User: The target is an alpha/beta-hydrolase fold hydrolase from Simiduia.

Target sequence: MSHTDHYLLNTPDVPVARLLLAHGAGAAMDSEFMHHLASALCERDVAVVRFEFPYMTERRATGTRRPPNPFARIVECYEGIVDHWLRDPVPLFVAGKSMGGRAAASIRNTGVVGALAYGYPLHPAAKPESLRLAPLIDRSSALCIVQGERDKLGDKTRFEALGPWPQVSIEWLPDGDHDLKPRVRTGYTHLDHIHRAADITRAFIGRQLSQC

Starting nanobody, numbered sequentially like the target: QVQLVESGGGLVQAGGSLRLACIASGRTSSIKTVAWFRQAPGKEREFVAAIEWKGTEEYYGESVKGRFTISRDNAKNTVYLQMNRLKPEDTAVYFCAAGNSPSVLLTKPEDYDFWGQGTQVTVSS

Structure prediction before any mutation:
């Protein structure tokens, strides 16, 4: 699978781990959410590598709208990027927002220490009965899901009815939507929740590395 | 209103290292991104690397990734380019550039408002 050398990096002085961070279907690797999350992770000594799936590279190069690649191709591309970064001895985690998180959860390479999903898309918006459970059920590595309580693609009620899964932990962000964004009246800000997601991620990384 | 001064260039053998510095002065509060470009004789200016002035994002050109590292020292208003495993193909005048560019992914010279005078790097075989 073709993968690009167009990586956007955040590099701490002494990284405890490297985290590949995949974008969601509708926004590029340099979206505001991705920028703030990568920066927050780097402040916590996590080296972050952002990349773009082929359809998004085409959108950037041509300025035209392109639908996402078929999901199997998304996962195949991500596996190629994993193969590239596993050549570096720093412990490797895979992560992503929405679609990118589901792709990260689908990674099978055993060199990866663990996975994270920010806003796991349990089902498509238009088809709440069409559940995407396969990445959650048969896992060789731990998955940490950071989820908004009001996420329309998978709210707390739905996850609690379907779980738990032995290798999956879920961390709920109060009043967060699919972008982890709370409503203004709650007193939480979007940046508060992004920083909380980074704290959760750093703690998860620490737990996984202590088990080695 | 922003002045950029490069230093650290010189002659080095292939496989060696150099560290360039770019010192910013003047109205530096207007800067969002600092980049290095290079220009070899007879060639167009080539993007080398960029870094956020007050952040952690960094981005590298294809020919230098894995060998060069961009960094900054905000207390000194300075951006560095650490160049390792130098090749004769890296021979060029290296320019520091700065601007109100919203993204380190903006890699064209016209995306940057302020430019240094350049510093020569020569890599001998």
């Amino acid at each position: 699978m073709s993968h690009t050398d167009h990586y956007l990096l955040n590099t701490p002085d002494v990284p405890v781990a490297r985290l590949l961070l995949a974008h969601g279907a509708g926004a590029a690797m340099d979206s505001e959410f991705m920028h703030h999350l990568a920066s927050a992770l780097c402040e916590r000594d996590v080296a972050v590598v952002r990349f773009e799936f082929p359809y998004m590279t085409e959108r950037r190069a041509t300025g035209t709208r392109r639908p996402p690649n078929p999901f199997a191709r998304i996962v195949e591309c991500y596996e190629g990027i994993v193969d590239h970064w596993l050549r570096d001895p720093v412990p490797l985690f895979v992560a992503g927002k929405s679609m990118g998180g589901r792709a990260a959860a689908s990674i099978r390479n055993t060199g990866v220490v663990g996975a994270l999903a920010y806003g796991y898309p349990l089902h498509p918006a238009a088809k709440p009965e069409s559940l995407r459970l396969a990445p959650l059920i048969d896992r060789s590595s731990a998955l940490c899901i950071v989820q908004g309580e009001r996420d329309k693609l998978g709210d707390k009620t739905r996850f609690e009815a379907l779980g738990p899964w032995p290798q999956v932990s879920i961390e709920w962000l109060p009043d967060g939507d699919h972008d982890l964004k709370p409503r203004v009246r709650t007193g939480y800000t979007h940046l508060d929740h992004i920083h909380r997601a980074a704290d959760i991620t750093r703690a998860f990384i620490g737990r996984q590395l202590s088990q080695c | 209103q922003v002045q950029l001064v490069e230093s650290g260039g010189g002659l080095v053998q292939a496989g060696g290292s150099l560290r360039l510095a770019c010192i910013a002065s003047g109205r530096t509060s207007s800067i969002k991104t600092v980049a290095w470009f290079r220009q070899a004789p007879g060639k167009e200016r080539e993007f080398v690397a960029a870094i956020e002035w007050k952040g952690t994002e960094e981005y590298y050109g294809e020919s230098v990734k894995g060998r060069f590292t961009i960094s900054r020292d905000n207390a000194k208003n300075t951006v560095y380019l650490q160049m390792n495993r130098l090749k004769p193909e890296d021979t060029a005048v290296y320019f520091c550039a700065a601007g109100n560019s919203p993204s380190v992914l903006l890699t064209k010279p016209e995306d940057y408002d302020f430019w240094g005078q350049g510093t020569q790097v020569t890599v001998s075989s």

All structures and outcomes here come from computation, with no experimental measurement behind them.

In round 1, what do Glu58Arg and Tyr59Arg do in the binder's CDR2?

Reply: The pair is strongly disfavored by the calculation. In the starting design, Glu58 lies against target Leu9, their backbones hydrogen-bonded, while Tyr59 covers target His6, Tyr7 and Leu8 and hydrogen-bonds to His6. The variant has no reliable pose. Flexible, charged arginines may fit this partly nonpolar stretch poorly. The start remains the running best.

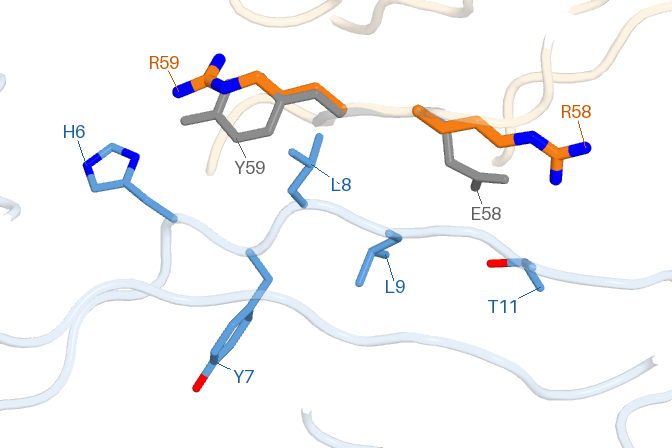
Tyr59Arg and Glu58Arg are laid onto the earlier pose near target His6 to Leu9, with old side chains gray, new ones orange and target residues blue. Dashes in these pictures mark polar contacts in a single prediction; the text follows the consensus of the predictions, so the two can differ.

User: Round 2 combines Glu57Asp in CDR2 with Ser103Ala, Leu105Thr and Leu106Gln in CDR3. How does it fare?

Reply: It is far superior by the score, and all four replacements carry forward. Asp57 keeps the contact with target Leu8 and the salt bridge to target Arg50, but hydrogen-bonds to target Asn10 instead of His35. Binder Glu52 takes over His35, and the backbone of binder Thr56 gains a bond to Asn10. The shorter acid may let CDR2 settle closer to the target strand.

Thr105 trades leucine's packing against target Leu8, Met29 and Asp30 for a hydrogen bond to Asp30. Ala103 loses serine's faint touch on Asp30, and position 106 has no lasting contact before or after. No single replacement can take the credit.

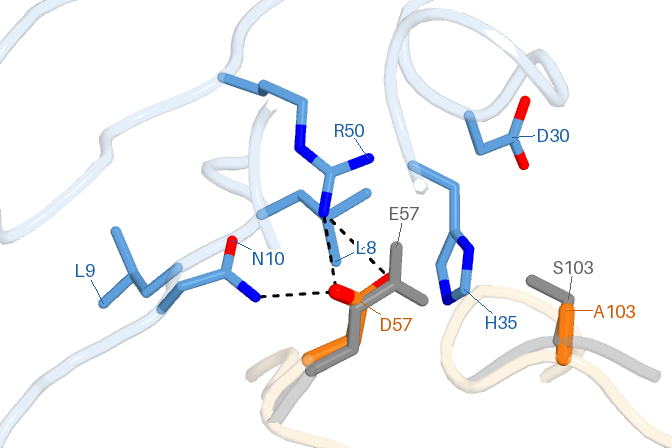
Glu57Asp and Ser103Ala appear with target Leu8, Asn10, Asp30, His35 and Arg50.

User: What about Glu58Leu and Thr105Leu in round 3?

Reply: These are much inferior by the score. In the running best, Glu58 also hydrogen-bonds to target Thr11, which leucine's side chain cannot do, and Thr105 bonds to target Asp30. No dependable pose emerges. Since the start accommodates Leu105, position 58 is the likelier cause.

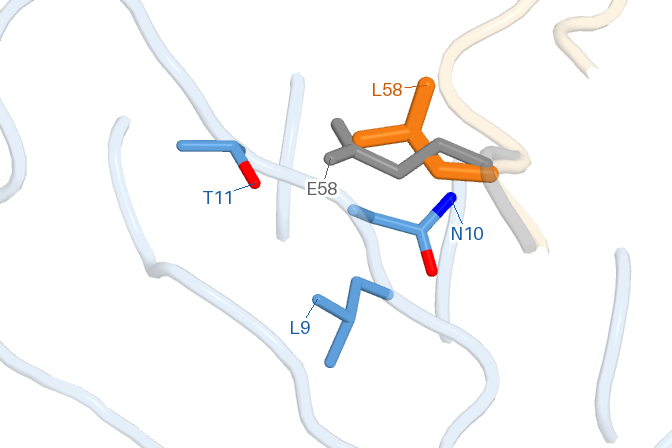
Glu58Leu is overlaid on the earlier pose beside target Leu9, Asn10 and Thr11.

User: Round 4 tries Glu58Ala, Tyr59Asp, Val104Pro and Thr105Arg. What happens?

Reply: The set is heavily disfavored by the calculation, with no settled placement. Alanine cannot reach target Thr11, and aspartate removes the ring covering target His6 to Leu8. Proline constrains CDR3 where valine grazes target Leu8. Arginine could in principle pair with target Asp30, but nothing shows that it does.

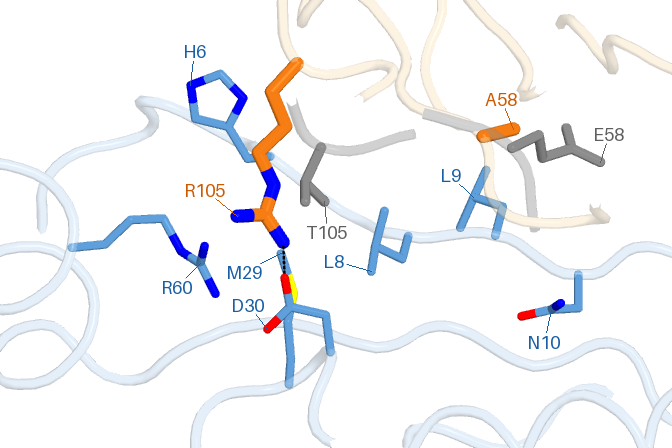
Thr105Arg and Glu58Ala are drawn with target Leu9, Met29, Asp30 and Arg60.

User: And Thr56Asn with Glu58Ser in round 5?

Reply: By the score, this pair is far inferior. Binder Thr56 hydrogen-bonds to target Asn10 and rests against Cys42 on a target helix. Asparagine is polar but lacks threonine's branched shape, while serine is probably too short to bond to target Thr11. The variant's position is uncertain, so these explanations are inferences.

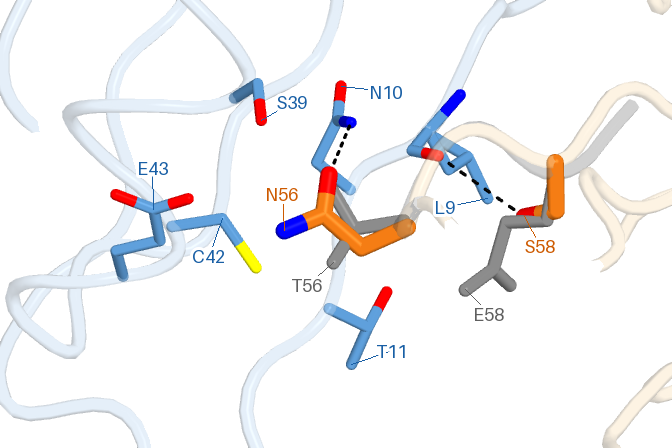
Thr56Asn and Glu58Ser are shown near target Leu9, Asn10, Thr11 and Cys42.

User: How does round 6 go, with Asp57Gly, Tyr59Phe, Val104Ile and Thr105Ile?

Reply: It is sharply disfavored by the calculation and yields no trustworthy pose. Glycine removes the carboxylate that engages target Asn10 and Arg50, and Ile105 lacks the hydroxyl for target Asp30. The replacements at 59 and 104 look milder chemically, but their effects cannot be separated.

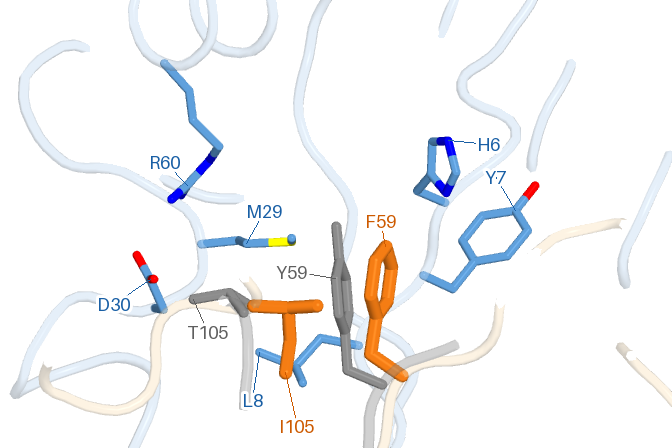
Tyr59Phe and Thr105Ile appear beside target His6, Tyr7, Leu8, Met29 and Asp30.

User: Round 7 brings Asp57Asn, Glu58Asp, Tyr59Ser and Thr105Val. What is the result?

Reply: The variant is far inferior by the score, and its docking is unresolved. Asn57 has no charge to pair with target Arg50, Asp58 has less reach toward target Thr11, and Ser59 offers little surface to target Tyr7 and Leu8. Val105 keeps threonine's shape without its hydroxyl. Any of these could contribute.

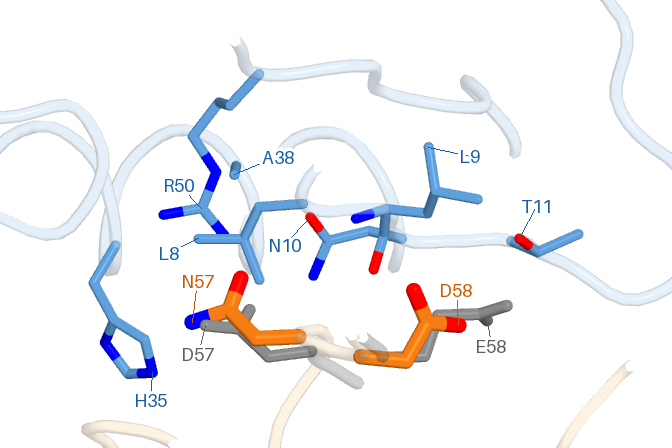
Asp57Asn and Glu58Asp are set on the earlier pose near target Leu9, Asn10, Thr11 and Arg50.

User: What do Glu52Asp and Tyr59Phe, both in CDR2, do in round 8?

Reply: They are strongly disfavored by the calculation, leaving no credible pose. Shortening Glu52 may put target His35 out of reach. Phenylalanine retains the ring, and Tyr59 only packs against the target in the running best, so the contacts do not explain any cost of losing its hydroxyl.

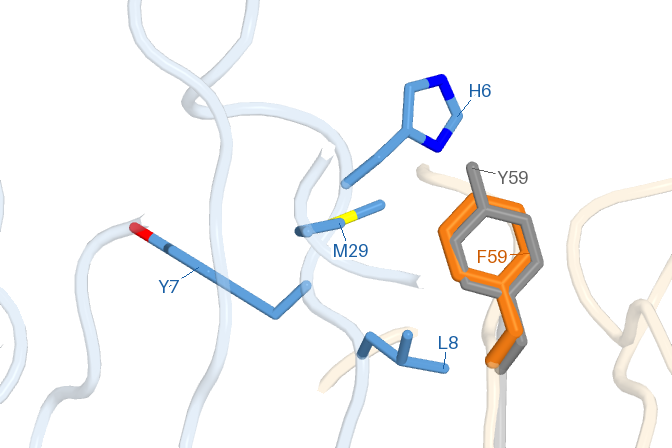
Tyr59Phe is shown against target His6, Tyr7, Leu8 and Met29.

User: Round 9 pairs Asp57Glu with Thr105Leu. How does that compare?

Reply: It is inferior by the score, by a wide margin. Both replacements restore starting residues, yet no reliable pose results, which the contacts alone do not explain. The longer acid might disrupt the arrangement in which binder Asp57 bonds to target Asn10 and binder Glu52 to target His35.

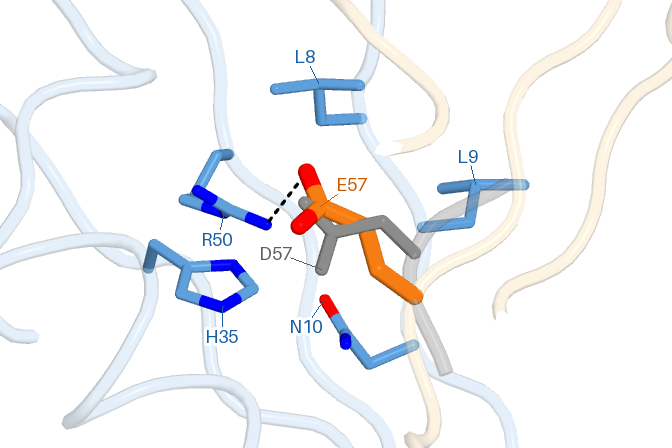
Asp57Glu is drawn among target Leu8, Asn10, His35 and Arg50.

User: What about Thr56Tyr, Asp57Glu, Glu58Asp and Thr105Phe in round 10?

Reply: This combination is heavily disfavored by the calculation, with no clear placement. Large rings replace small threonines beside target Cys42 and Asp30 and may crowd them. Exchanging the two acids preserves charge but changes their reach toward target Asn10, Arg50 and Thr11.

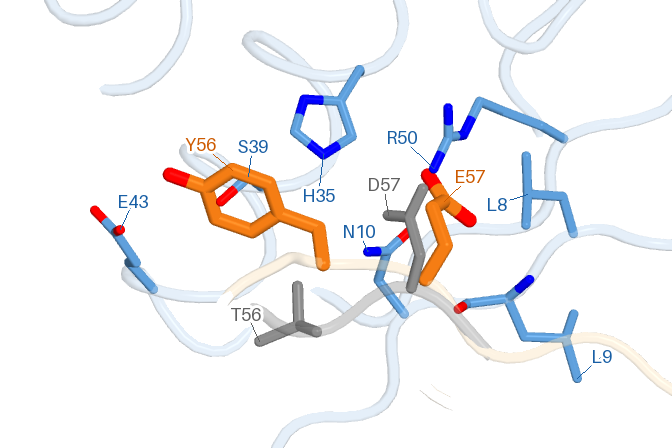
Asp57Glu and Thr56Tyr are overlaid on the earlier pose near target Asn10, His35, Ser39 and Arg50.

User: Round 11 has Glu52Asp, Thr56Val, Tyr59Lys and Thr105Ile. How does it do?

Reply: It is much inferior by the score and cannot be positioned with confidence. Val56 and Ile105 keep threonine's branching but lack hydroxyls for target Asn10 and Asp30. Asp52 may fall short of target His35, and lysine lacks the flat face that tyrosine presents to target His6 to Leu8.

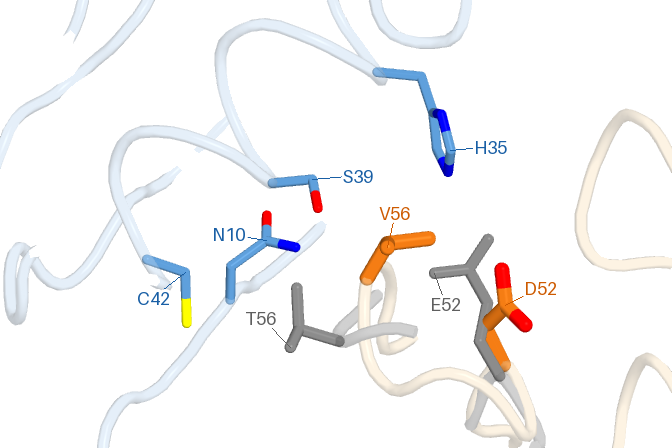
Thr56Val and Glu52Asp are placed on the earlier pose beside target Asn10, His35 and Cys42.

User: And round 12, with Thr56Lys and Glu58Met?

Reply: Again the pair is strongly disfavored by the calculation, without a dependable pose. Lysine may be too long for threonine's place between target Asn10 and Cys42. Methionine could plausibly lie against target Leu9, but is a poor substitute for a carboxylate at target Thr11.

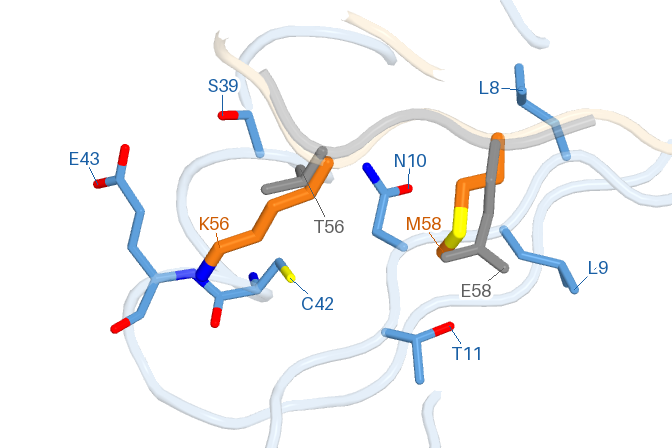
Thr56Lys and Glu58Met are laid onto the earlier pose near target Leu9, Asn10, Thr11 and Cys42.

User: What follows from Thr56Val, Asp57Leu, Glu58Asp and Val104Pro in round 13?

Reply: The design is far inferior by the score, and its placement is uncertain. Valine and leucine remove polar groups facing target Asn10, and leucine cannot form the salt bridge to target Arg50. The shorter Asp58 and rigid Pro104 may add to the cost.

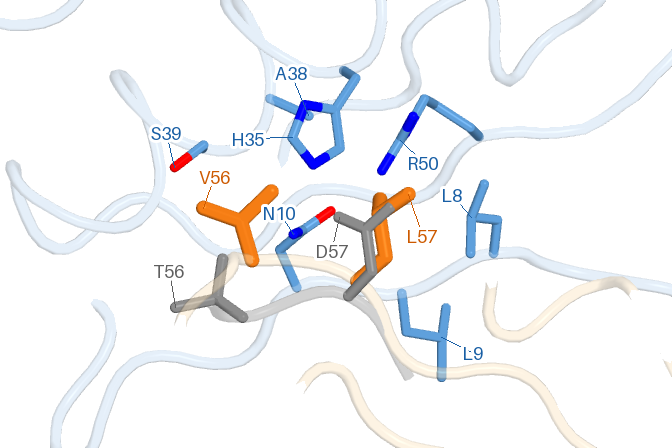
Asp57Leu and Thr56Val are overlaid on the earlier pose with target Leu8, Asn10 and Arg50.

User: Round 14 tests Glu52Gln, Thr56Ser, Glu58Ala and Thr105Ile. What happens?

Reply: These are sharply disfavored by the calculation, and no convincing pose appears. Gln52 and Ser56 could still hydrogen-bond, but lose a charge near target His35 and a methyl group near target Cys42, respectively. Ala58 and Ile105 lack polar groups for target Thr11 and Asp30. The cause is not isolated.

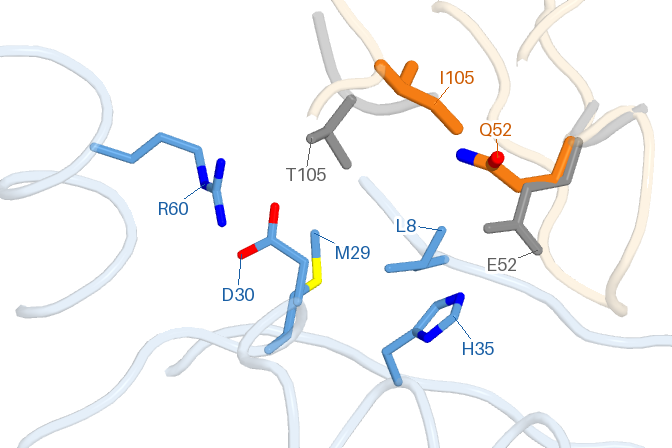
Thr105Ile and Glu52Gln are set on the earlier pose near target Met29, Asp30 and His35.

User: What do Ala103Ser and Thr105Leu do in round 15?

Reply: The pair is clearly superior by the score and becomes the running best. Leu105 gives up the hydrogen bond to target Asp30 and nestles against target Leu8, Met29 and Asp30. Position 103 makes no lasting contact as either residue. Covering that largely nonpolar patch plausibly explains the gain, although serine could help indirectly. This also points toward the CDR2 replacements as the trouble in rounds 3 and 9.

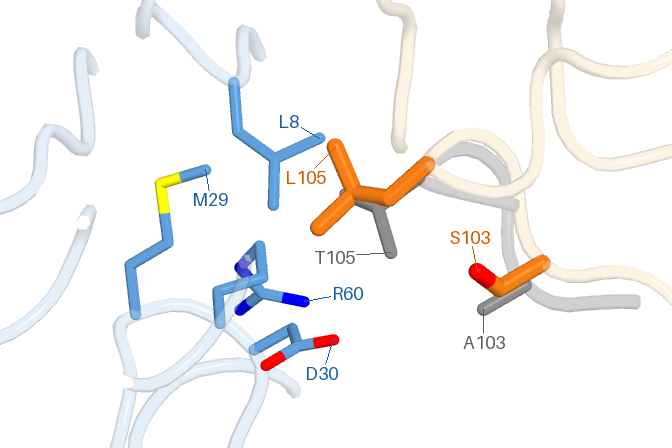
Thr105Leu and Ala103Ser appear with target Leu8, Met29, Asp30 and Arg60.

User: How about Glu52Tyr and Asp57Glu in round 16?

Reply: Against the new running best, they are much inferior by the score, with no reliable pose. A bulky ring replaces the acid bonded to target His35, and the longer Glu57 may fit less well between target Asn10 and Arg50.

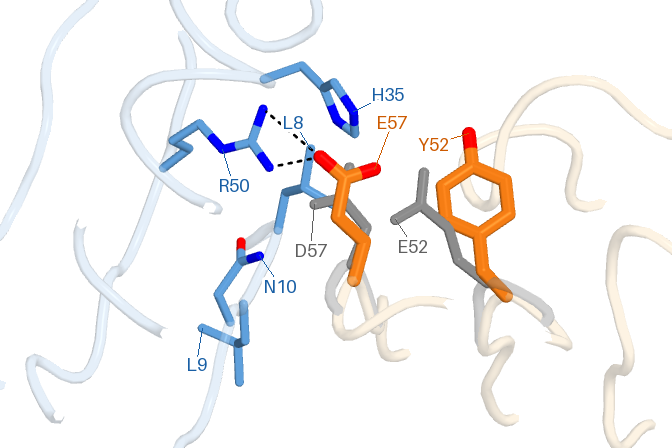
Asp57Glu and Glu52Tyr are shown beside target Asn10, His35 and Arg50.

User: And Glu52Asp with Asp57Pro in round 17?

Reply: This pair is heavily disfavored by the calculation, its docking unresolved. Proline removes the side-chain bonds to target Asn10 and Arg50 and may distort the backbone next to binder Glu58. Asp52 again has less reach toward target His35.

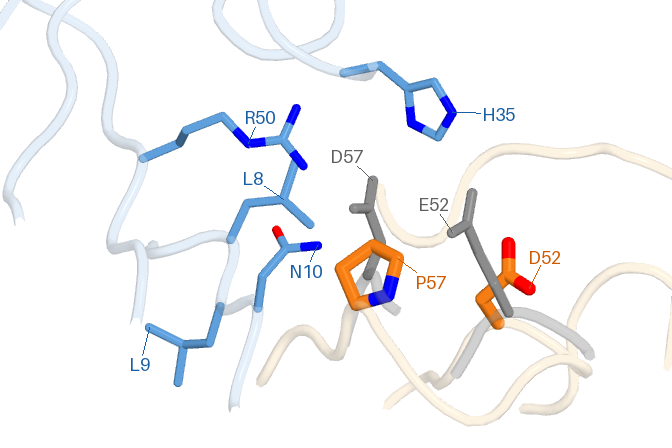
Asp57Pro and Glu52Asp are drawn with target Leu8, Asn10, His35 and Arg50.

User: Which design is best overall, and what does this target want?

Reply: The best is the round 15 design: QVQLVESGGGLVQAGGSLRLACIASGRTSSIKTVAWFRQAPGKEREFVAAIEWKGTDEYYGESVKGRFTISRDNAKNTVYLQMNRLKPEDTAVYFCAAGNSPSVLQTKPEDYDFWGQGTQVTVSS

It is far superior to the start by the score and has a confidently predicted interface. It differs only by Glu57Asp and Leu106Gln. Asp57 is the likelier contributor because it touches the target, but neither replacement is tested alone.

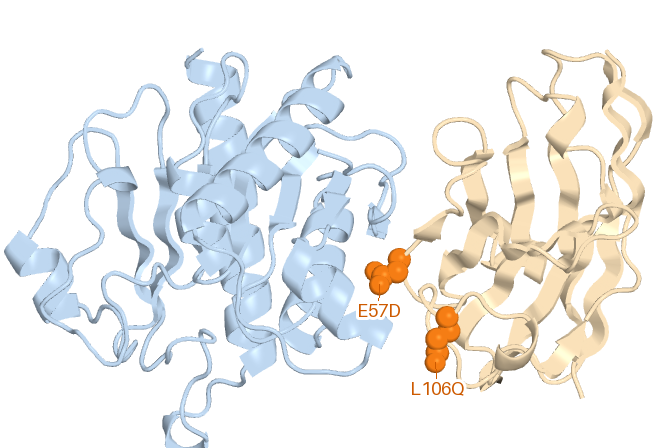
The whole final complex shows the target in pale blue and the binder in pale orange, with side chains that differ from the start as orange spheres.

The predictions favor a CDR2 lying along the target's Leu8 to Asn10 strand. On the binder, that means a small, branched hydroxyl residue at 56 for target Asn10 and Cys42, and a short acid at 57 for target Asn10 and Arg50. Longer glutamates suit 52, for target His35, and 58, which reaches target Thr11 while its backbone pairs with target Leu9. Tyrosine at 59 covers target Tyr7 and Leu8, and leucine at 105 covers target Leu8, Met29 and Asp30.

In the binder's framework, Tyr60 rests on target Leu9 and Lys65 on target Asp5. Binder Glu62 remains near the like-charged Asp5, a possible liability left untested.

The predictions argue against resizing or neutralizing the final CDR2 acids, replacing Thr56 or Tyr59, or putting proline into either loop. Because those replacements all come in combinations, the evidence supports preserving this arrangement more firmly than it rules out any single residue.